Engineer: The target is a multi-ubiquitin domain-containing protein from Rhizobiaceae, possibly just one domain of it: MLTFADEGNGSGMLEINGHSRPVSYELVVAREEDDTKQVRIRLKAPRDWLLEQGFNGEAILVRDNGARIPVRREGGLSVEDNVAVTLEGYDETEAGVAATEEYPELKN

The starting binder is a nanobody: QLQLVESGGGLVQAGGSMRLSCAASGTNVHWYMGWHRQAPGKQRELVAKIGDDSTYYDDSVKGRFTISRDNTKNTVYLQMNSLKVEDTAVYYCAASFFESGTYGYWGQGTQVTVSS

A model of the two together, with the target as the first chain:
């Protein structure tokens, strides 16, 4: 059973094809049935900027500490989509390591 | 911690209407929310969900049920019209962090009983 625990917010840079812009993101810790932990990350980015940069369904979130997290959207993107586009990504953390050590943006 | 509380269920005659509510509390992030139902002897099934700019409805409820969201109250509603006996089920509110992801939080459920 999937469960959620900690949540938080962060700031970083969204990178596509060598172009970047500042972005805010939300995150939560998810626990899988085998006790592995996954940090799930979600952000919104401007549709028109994504299209201008050649967005093909994925981009890179660069966290303030330099960590690079792939973020994705399925289903393509066009001028008919919402002007604020949601991208989603995740990072799996090692068992026995507190998610808050790697992700201090999580709030307890 | 995220908590989901459903309300609004009960007994209603076929052809009638009912509105379910699900209030989310204990969270500072946005959650995608939806309604599932489980009839006696059947598997739990998705009824409706609401995303960023779209809604989904199971074919059995299209045109009769409407999902909506009030972000100022962090509450999702299911308006059920033209109710049928086959709509009888326990209705569950559920939440997911990813729009298309697995639901990780569930309410306790509210019984909807449609009599003929």
């Amino acid at each position: 059973m999937l469960t959620f625990a900690d949540e938080g917010n962060g700031s970083g840079m969204l990178e596509i094809n060598g172009h970047s812009r500042p972005v805010s993101y939300e995150l939560v810790v998810a626990r899988e049935e085998d006790d592995t932990k996954q940090v799930r990350i979600r952000l919104k980015a401007p549709r028109d900027w994504l299209l201008e940069q050649g967005f093909n369904g994925e981009a890179i979130l660069v966290r303030d500490n330099g960590a690079r997290i792939p973020v994705r959207r399925e289903g393509g993107l066009s001028v008919e989509d919402n002007v604020a586009v949601t991208l989603e990504g995740y990072d799996e953390t090692e068992a026995g390591v507190a998610a808050t050590e790697e992700y201090p943006e999580l709030k307890n | 911690q995220l908590q989901l509380v459903e309300s609004g269920g009960g007994l209603v005659q076929a052809g009638g209407s009912m509105r379910l509510s699900c209030a989310a509390s204990g969270t500072n992030v946005h959650w995608y929310m939806g309604w599932h139902r489980q009839a006696p002897g059947k598997q739990r099934e998705l009824v409706a969900k609401i995303g960023d700019d779209s809604t989904y409805y199971d074919d059995s409820v299209k045109g009769r049920f409407t999902i909506s969201r009030d972000n100022t109250k962090n509450t999702v509603y299911l308006q059920m019209n033209s109710l049928k006996v086959e709509d009888t089920a326990v209705y569950y509110c559920a939440a997911s962090f990813f729009e298309s992801g697995t639901y990780g939080y569930w309410g306790q459920g509210t019984q909807v009983t449609v009599s003929s």

Where do they meet?

Analyst: Mostly along the target's strands. With each chain numbered sequentially, not by an antibody scheme, the binder's CDR1 loop meets target Phe4, Glu7, Glu26, Val28 and Arg42. CDR2 reaches target Lys44, Asn82 and Thr86, while CDR3 lies across target Phe4, Glu26 to Val28, Arg40 to Arg42, and Glu88. All structures and binding effects here are computed predictions, not experimental findings.

Engineer: With that nanobody as the template, does binding survive its Tyr32→Glu mutation intact?

Analyst: No, it is predicted to weaken. Tyr32 in CDR1 rests against target Arg42. Glutamate could in principle pair with arginine, but this variant has no reliable placement, suggesting that charge cannot replace the ring.

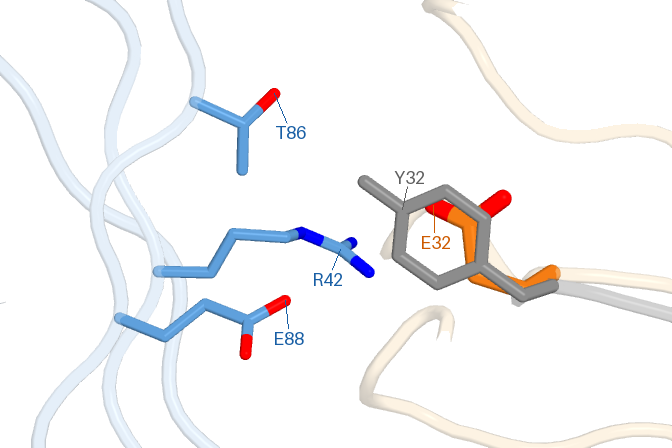
Binder Tyr32→Glu, old side chain gray and new orange, with target Arg42, Thr86 and Glu88 in blue. Each close-up shows one of several predicted models, with close polar atoms joined by dashes; the text follows the consensus of the predictions, so the two can differ.

Engineer: Is the Val29→Ser variant a weaker or stronger partner?

Analyst: Weaker, the predictions suggest. Binder Val29 in CDR1 sits against target Glu7 and Glu26, and with serine the docking becomes uncertain. Even charged side chains have carbon stems, which valine may cover better.

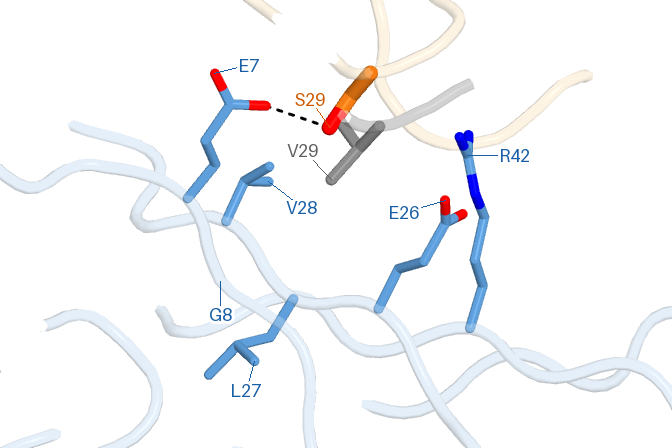
Binder Val29→Ser near target Glu7, Glu26 and Val28.

Engineer: Is binding preserved, improved or reduced following Asp52→Asn?

Analyst: Reduced, as modelled. Asp52 in CDR2 forms a salt bridge with target Lys44 and a hydrogen bond to target Thr86. Asparagine is similar in shape but neutral, and no dependable complex emerges, so the charge probably matters.

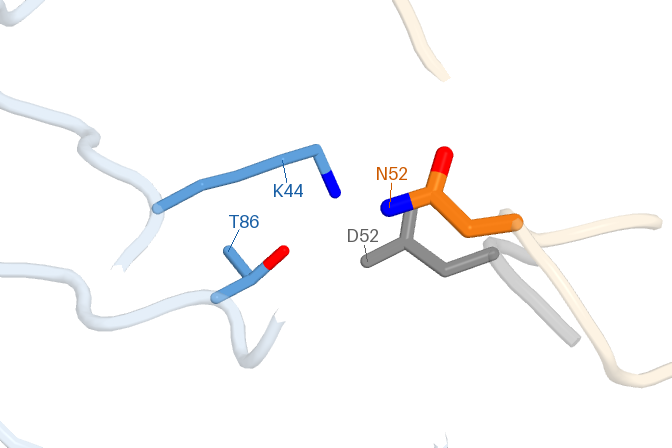
Binder Asp52→Asn overlaid on the template's pose, with target Lys44 and Thr86.

Engineer: Would Phe97→Glu strengthen the grip?

Analyst: No, the predicted grip weakens sharply. Phe97 in CDR3 nestles among target Phe4, Glu26, Leu27, Val28, Arg40, Ile41 and Arg42, with a backbone hydrogen bond to that last residue. The variant finds no convincing fit, plausibly because it loses the ring's packing and would have to bury a charge.

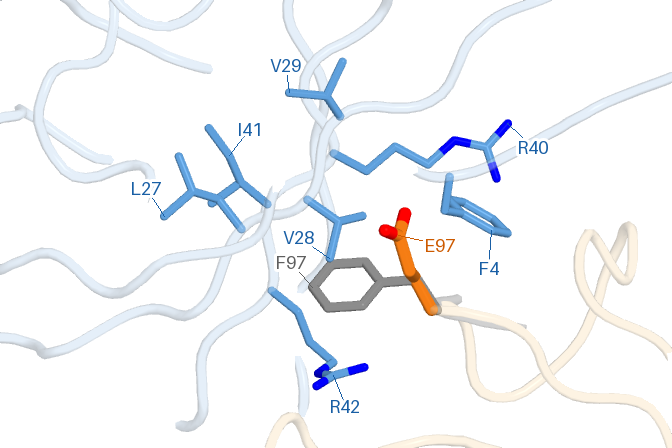
Binder Phe97→Glu overlaid on the template's pose, with target Phe4, Val28, Arg40 and Arg42.

Engineer: What's the likely effect of Asp53→Tyr?

Analyst: No real change in predicted binding, so the template keeps aspartate. Either CDR2 side chain leans on target Asn82, suggesting some tolerance here.

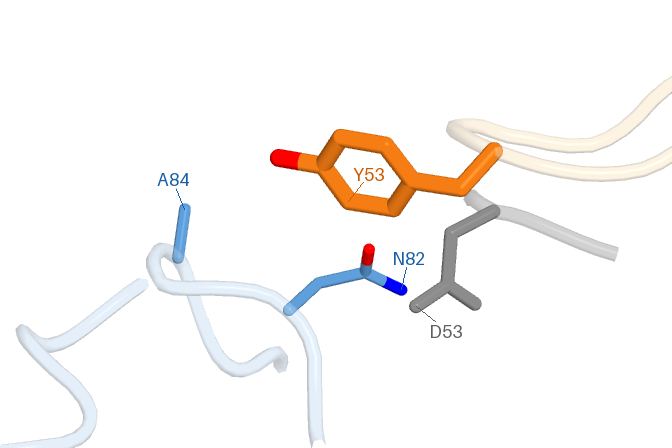
Binder Asp53→Tyr near target Asn82 and Ala84.

Engineer: How would you describe the impact of His30→Asn + Phe98→Trp + Thr102→Asp?

Analyst: Positive, by prediction, and this becomes the template. Asn30 in CDR1 keeps the backbone hydrogen bonds to target Glu26 and Arg42 and adds another bond to that glutamate. In CDR3, Trp98 retains packing against target Arg40 and Glu88 and also reaches target Tyr90.

Thr102 only grazes the target, whereas Asp102 touches target Leu2 and forms a salt bridge with target Arg40, though near the like charge of target Glu32. Binder Asp53 also gains a hydrogen bond to target Asn82. No single mutation can take the credit.

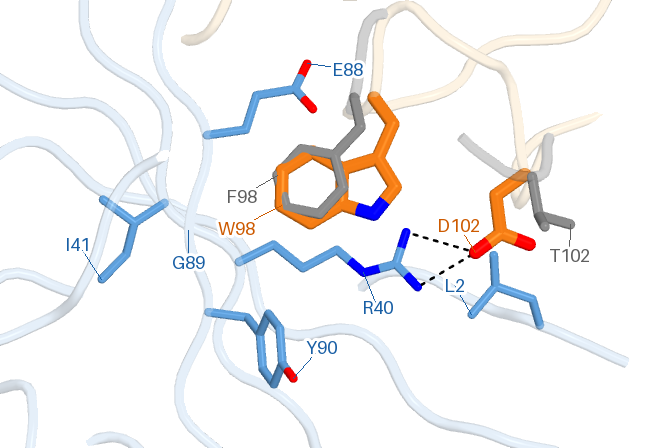
Binder Phe98→Trp + Thr102→Asp near target Leu2, Arg40, Glu88 and Tyr90.

Engineer: Does binding survive the reversal Trp98→Phe?

Analyst: Yes, and it is predicted to improve, making this the template. Phe98 still meets target Arg40 and Glu88 but gives up target Tyr90. Binder Asp53 loses its new hydrogen bond, and binder Glu99 now lies near the like-charged target Glu88. These contacts don't explain the gain, but the earlier benefit evidently comes from Asn30, Asp102 or both.

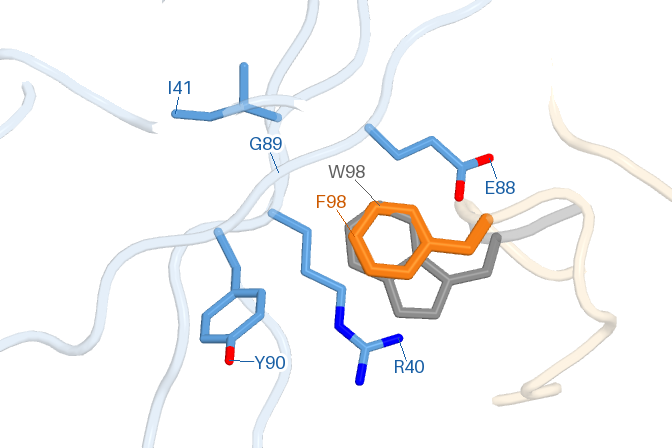
Binder Trp98→Phe near target Arg40, Glu88 and Tyr90.

Engineer: Does Tyr32→Gln make a weaker or stronger partner?

Analyst: Weaker, as computed. In this template Tyr32 just brushes target Arg42, Thr86 and Glu88, and glutamine brushes only the arginine. Binder Asp52 gains packing against target Lys44, while binder Asp53 leaves target Asp81 and Asn82. The tyrosine may help position the neighbouring loop.

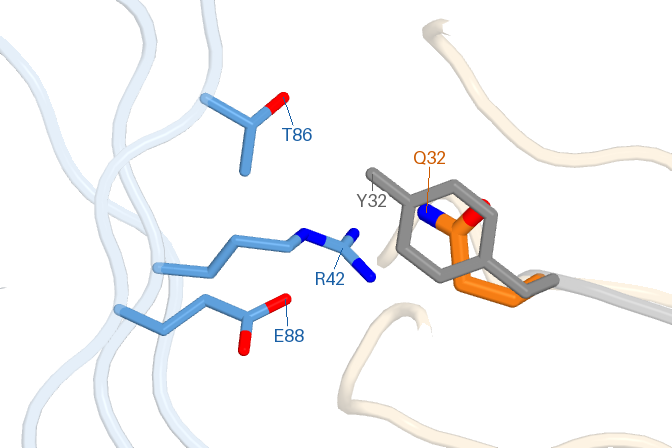
Binder Tyr32→Gln near target Arg42, Thr86 and Glu88.

Engineer: Is binding preserved, improved or reduced with Tyr32→His?

Analyst: Greatly reduced, in the prediction. Histidine likewise keeps only a light touch on target Arg42, while binder Asp53 gains a hydrogen bond to target Asn82 and escapes the like charge of target Asp81. That hardly explains so large a loss, but a smaller ring seems no substitute for tyrosine.

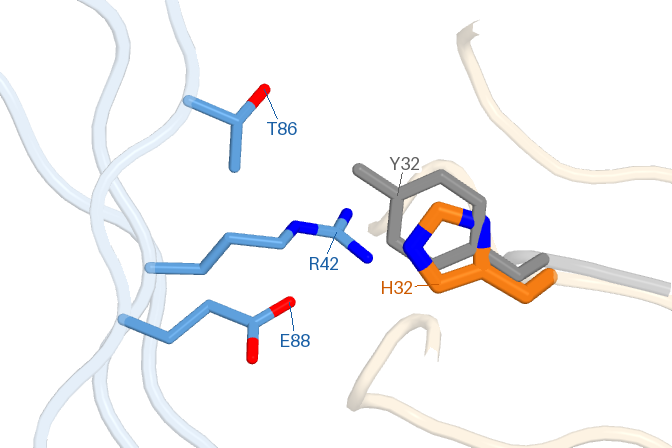
Binder Tyr32→His near target Arg42, Thr86 and Glu88.

Engineer: Would Tyr103→Phe tighten the binder's hold?

Analyst: No, predicted binding stays roughly where it is, and the template stands. Either CDR3 ring skims target Leu2 and Phe4, so the hydroxyl looks dispensable. Binder Asp102 loses its packing against target Leu2 and its salt bridge to target Arg40 at little apparent cost.

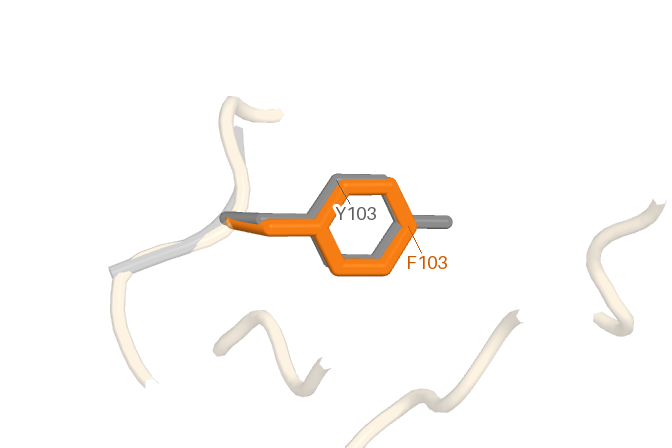
Binder Tyr103→Phe, with no target residue close enough to draw.

Engineer: What's the likely effect of Thr27→Gln + Ser96→Ala + Phe97→Met?

Analyst: A large predicted loss. Gln27 in CDR1 drops threonine's hydrogen bond to target Glu7. Ala96, like serine, scarcely reaches target Phe4, and Met97 loses that ring while keeping its other contacts. Binder Leu2 and Tyr105 gain hydrogen bonds to target Glu7, and binder Gly104 to target Phe4, but CDR2 loses contacts with target Thr86 and Asn82. Lost aromatic packing may contribute, though the mutations aren't separated.

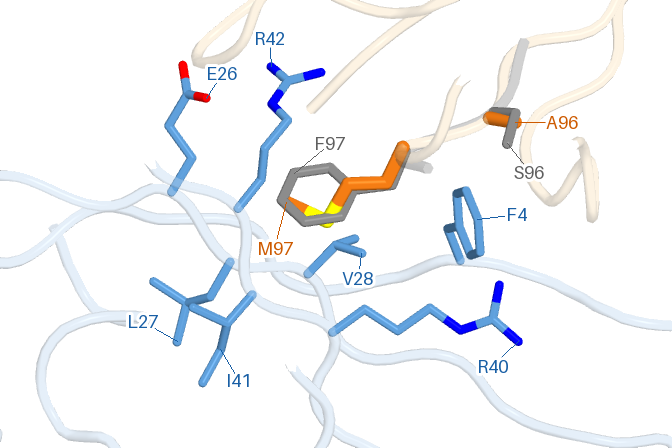
Binder Ser96→Ala + Phe97→Met near target Phe4, Val28, Arg40 and Arg42.

Engineer: How would you describe the impact of Val29→Ala + Trp31→Tyr + Ser96→Thr?

Analyst: Strongly negative, the predictions say. Ala29 only grazes target Glu7, where valine packs. Tyr31 in CDR1 keeps target Phe4 and bonds to target Glu7, but lacks tryptophan's contact with target Val28. Position 96 still skims target Phe4. Binder Asn28 loses its backbone bond to target Glu7, and binder Asp102 its packing and salt bridge. The smaller CDR1 side chains may leave this surface underfilled.

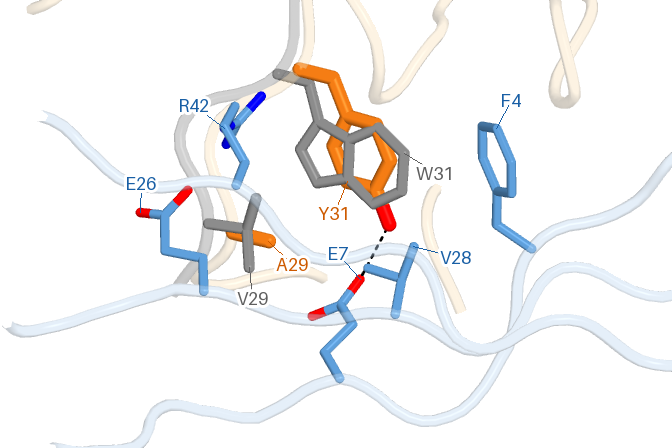
Binder Val29→Ala + Trp31→Tyr near target Phe4, Glu7 and Val28.

Engineer: Does binding survive Ala95→Asp intact?

Analyst: No, it is expected to weaken severely. Ala95, at the base of CDR3, has only marginal contact with target Phe4, yet the variant cannot be placed reliably. A larger, charged side chain may disturb the loop's footing.

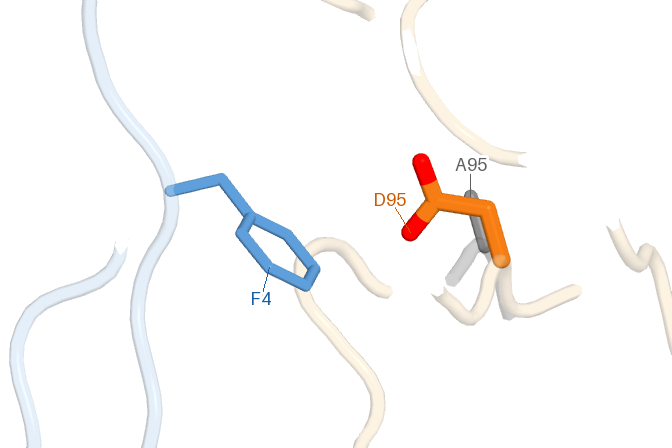
Binder Ala95→Asp overlaid on the template's pose, with target Phe4.

Engineer: Is the Thr27→Lys variant a weaker or stronger partner?

Analyst: Weaker, it appears from the model. Threonine hydrogen-bonds to target Glu7, while lysine makes no lasting contact despite its complementary charge. Binder Asn28 gains packing against that glutamate, and binder Asp102 loses it against target Leu2. A short side chain probably places the hydrogen bond better than a long, flexible one.

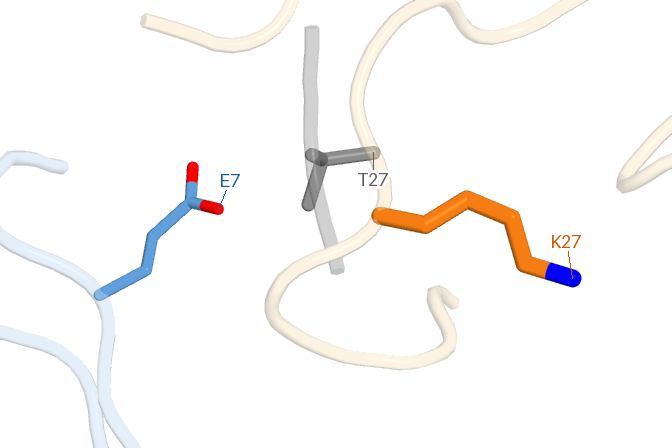
Binder Thr27→Lys near target Glu7.

Engineer: Is binding preserved, improved or reduced following Ser96→Thr alone?

Analyst: Improved, as predicted, and this becomes the template. Both residues merely brush target Phe4, and binder Asp102 loses its packing and salt bridge, so the contacts offer no explanation. Threonine's branched side chain might steady CDR3. The loss in the earlier triple containing it now points toward Val29→Ala, Trp31→Tyr or the combination.

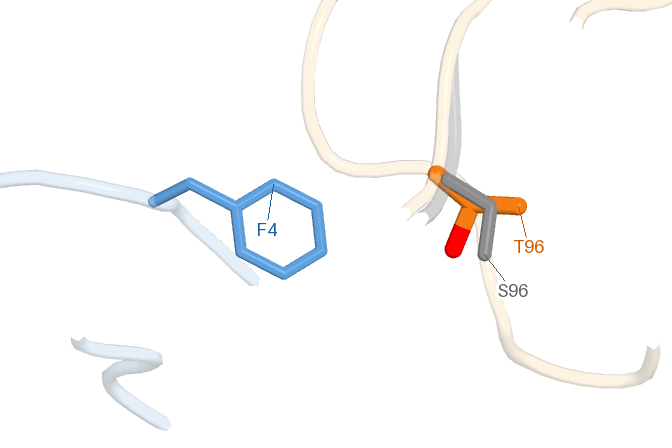
Binder Ser96→Thr near target Phe4.

Engineer: Would Asn28→Arg + Asn30→Phe + Phe98→Gln strengthen the grip?

Analyst: No, the modelled grip is far weaker. The two asparagines supply backbone hydrogen bonds to target Glu7, Glu26 and Arg42, and Phe98 covers target Arg40 and Glu88. The variant has no trustworthy docking. Bulkier residues may displace the CDR1 backbone, while glutamine removes a flat packing surface.

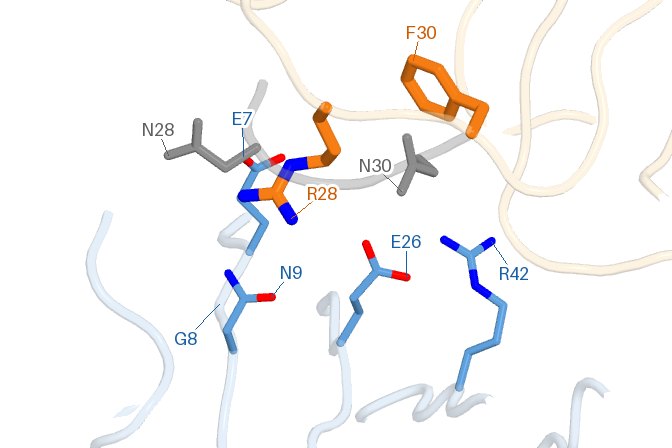
Binder Asn28→Arg + Asn30→Phe overlaid on the template's pose, with target Glu7, Glu26 and Arg42.

Engineer: What's the likely effect of Asp52→Leu + Asp53→Ser + Asp102→Met?

Analyst: A steep fall in predicted binding, with no settled arrangement. In the template, Asp52 bonds to target Lys44, Asn82 and Thr86, Asp53 rests on target Asn82, and Asp102 hardly reaches the target. Leucine cannot form the salt bridge to the lysine, a plausible cause given Asp52→Asn, though the other mutations may contribute.

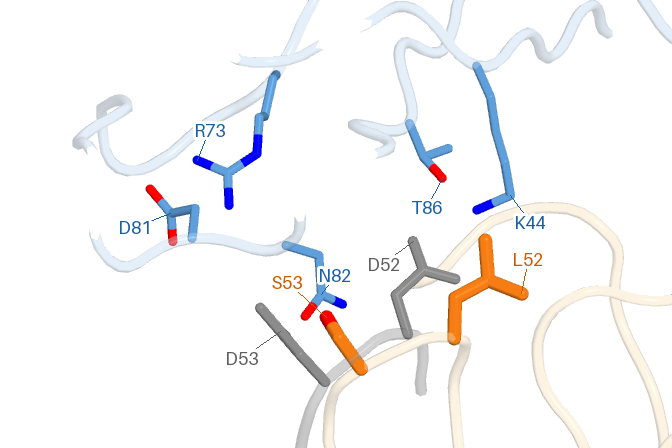
Binder Asp52→Leu + Asp53→Ser overlaid on the template's pose, with target Lys44, Asp81, Asn82 and Thr86.

Engineer: How would you describe the impact of Ala95→Ser + Phe97→Leu + Tyr103→Phe?

Analyst: Very negative, as computed, and the binding geometry is unresolved. Ala95 and Tyr103 touch the target lightly, whereas Phe97 fills the centre of the site. Since Tyr103→Phe alone is about neutral on an earlier template, suspicion falls on the lost ring at 97 or the added polarity at 95.

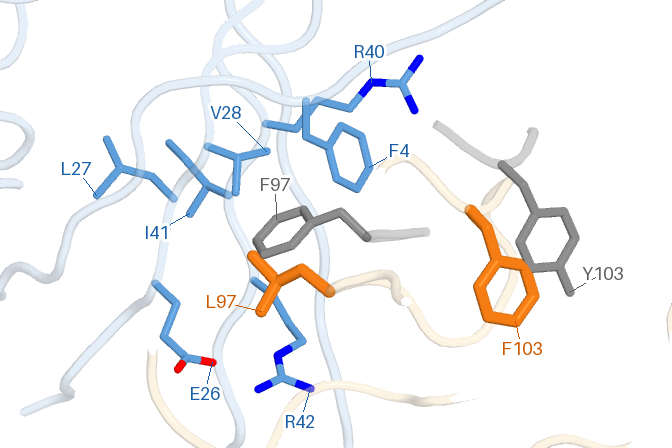
Binder Phe97→Leu + Tyr103→Phe, with target Phe4, Val28, Arg40 and Arg42.

Engineer: Does binding survive Asn30→Ser + Phe98→Tyr + Tyr103→Arg intact?

Analyst: No, it is predicted to weaken greatly. In the template, Asn30 bonds to target Glu26 and Arg42, Phe98 lies against target Arg40 and Glu88, and Tyr103 skims target Leu2 and Phe4. Arginine may suit those last, nonpolar neighbours poorly, but without a credible complex the cause stays open.

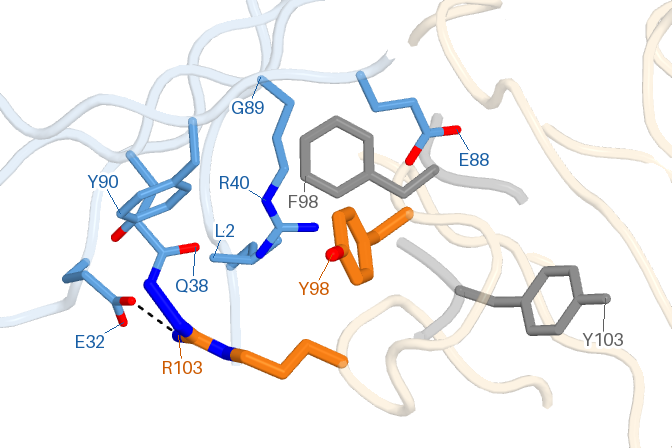
Binder Phe98→Tyr + Tyr103→Arg, with target Leu2, Arg40, Glu88 and Tyr90.

Engineer: Which design ranks best overall?

Analyst: The one carrying His30→Asn + Ser96→Thr + Thr102→Asp. It has a confidently modelled interface and is predicted to bind far better than the starting nanobody: QLQLVESGGGLVQAGGSMRLSCAASGTNVNWYMGWHRQAPGKQRELVAKIGDDSTYYDDSVKGRFTISRDNTKNTVYLQMNSLKVEDTAVYYCAATFFESGDYGYWGQGTQVTVSS

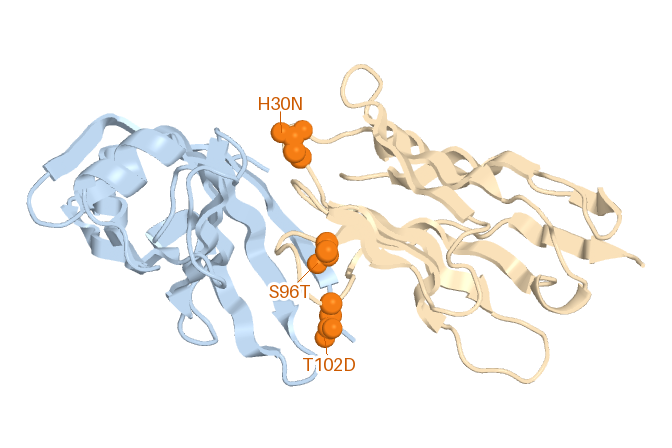
The whole complex, target pale blue and binder pale orange, with side chains that differ from the start as orange spheres.

Engineer: What does this target want from a binder?

Analyst: The predictions favor an aromatic centre: binder Phe97 among the target's strands, Trp31 against target Phe4 and Val28, Tyr105 against target Phe4, and phenylalanine over tryptophan at 98, against target Arg40 and Glu88. Around it they favor Thr27 bonding to target Glu7, Val29 packing beside it, backbone bonds from Asn28 and Asn30, and a negative Asp52 facing target Lys44.

They also favor binder Tyr32, Ala95 and Thr96 despite little direct contact. Asn30 and Asp102 are supported only as a pair, while binder position 53 tolerates tyrosine and 103 phenylalanine. They argue against acidic residues at binder positions 32, 95 or 97, neutralizing 52, lengthening 27 or shrinking 29, and against assuming that an opposite charge nearby makes up for a side chain that fits.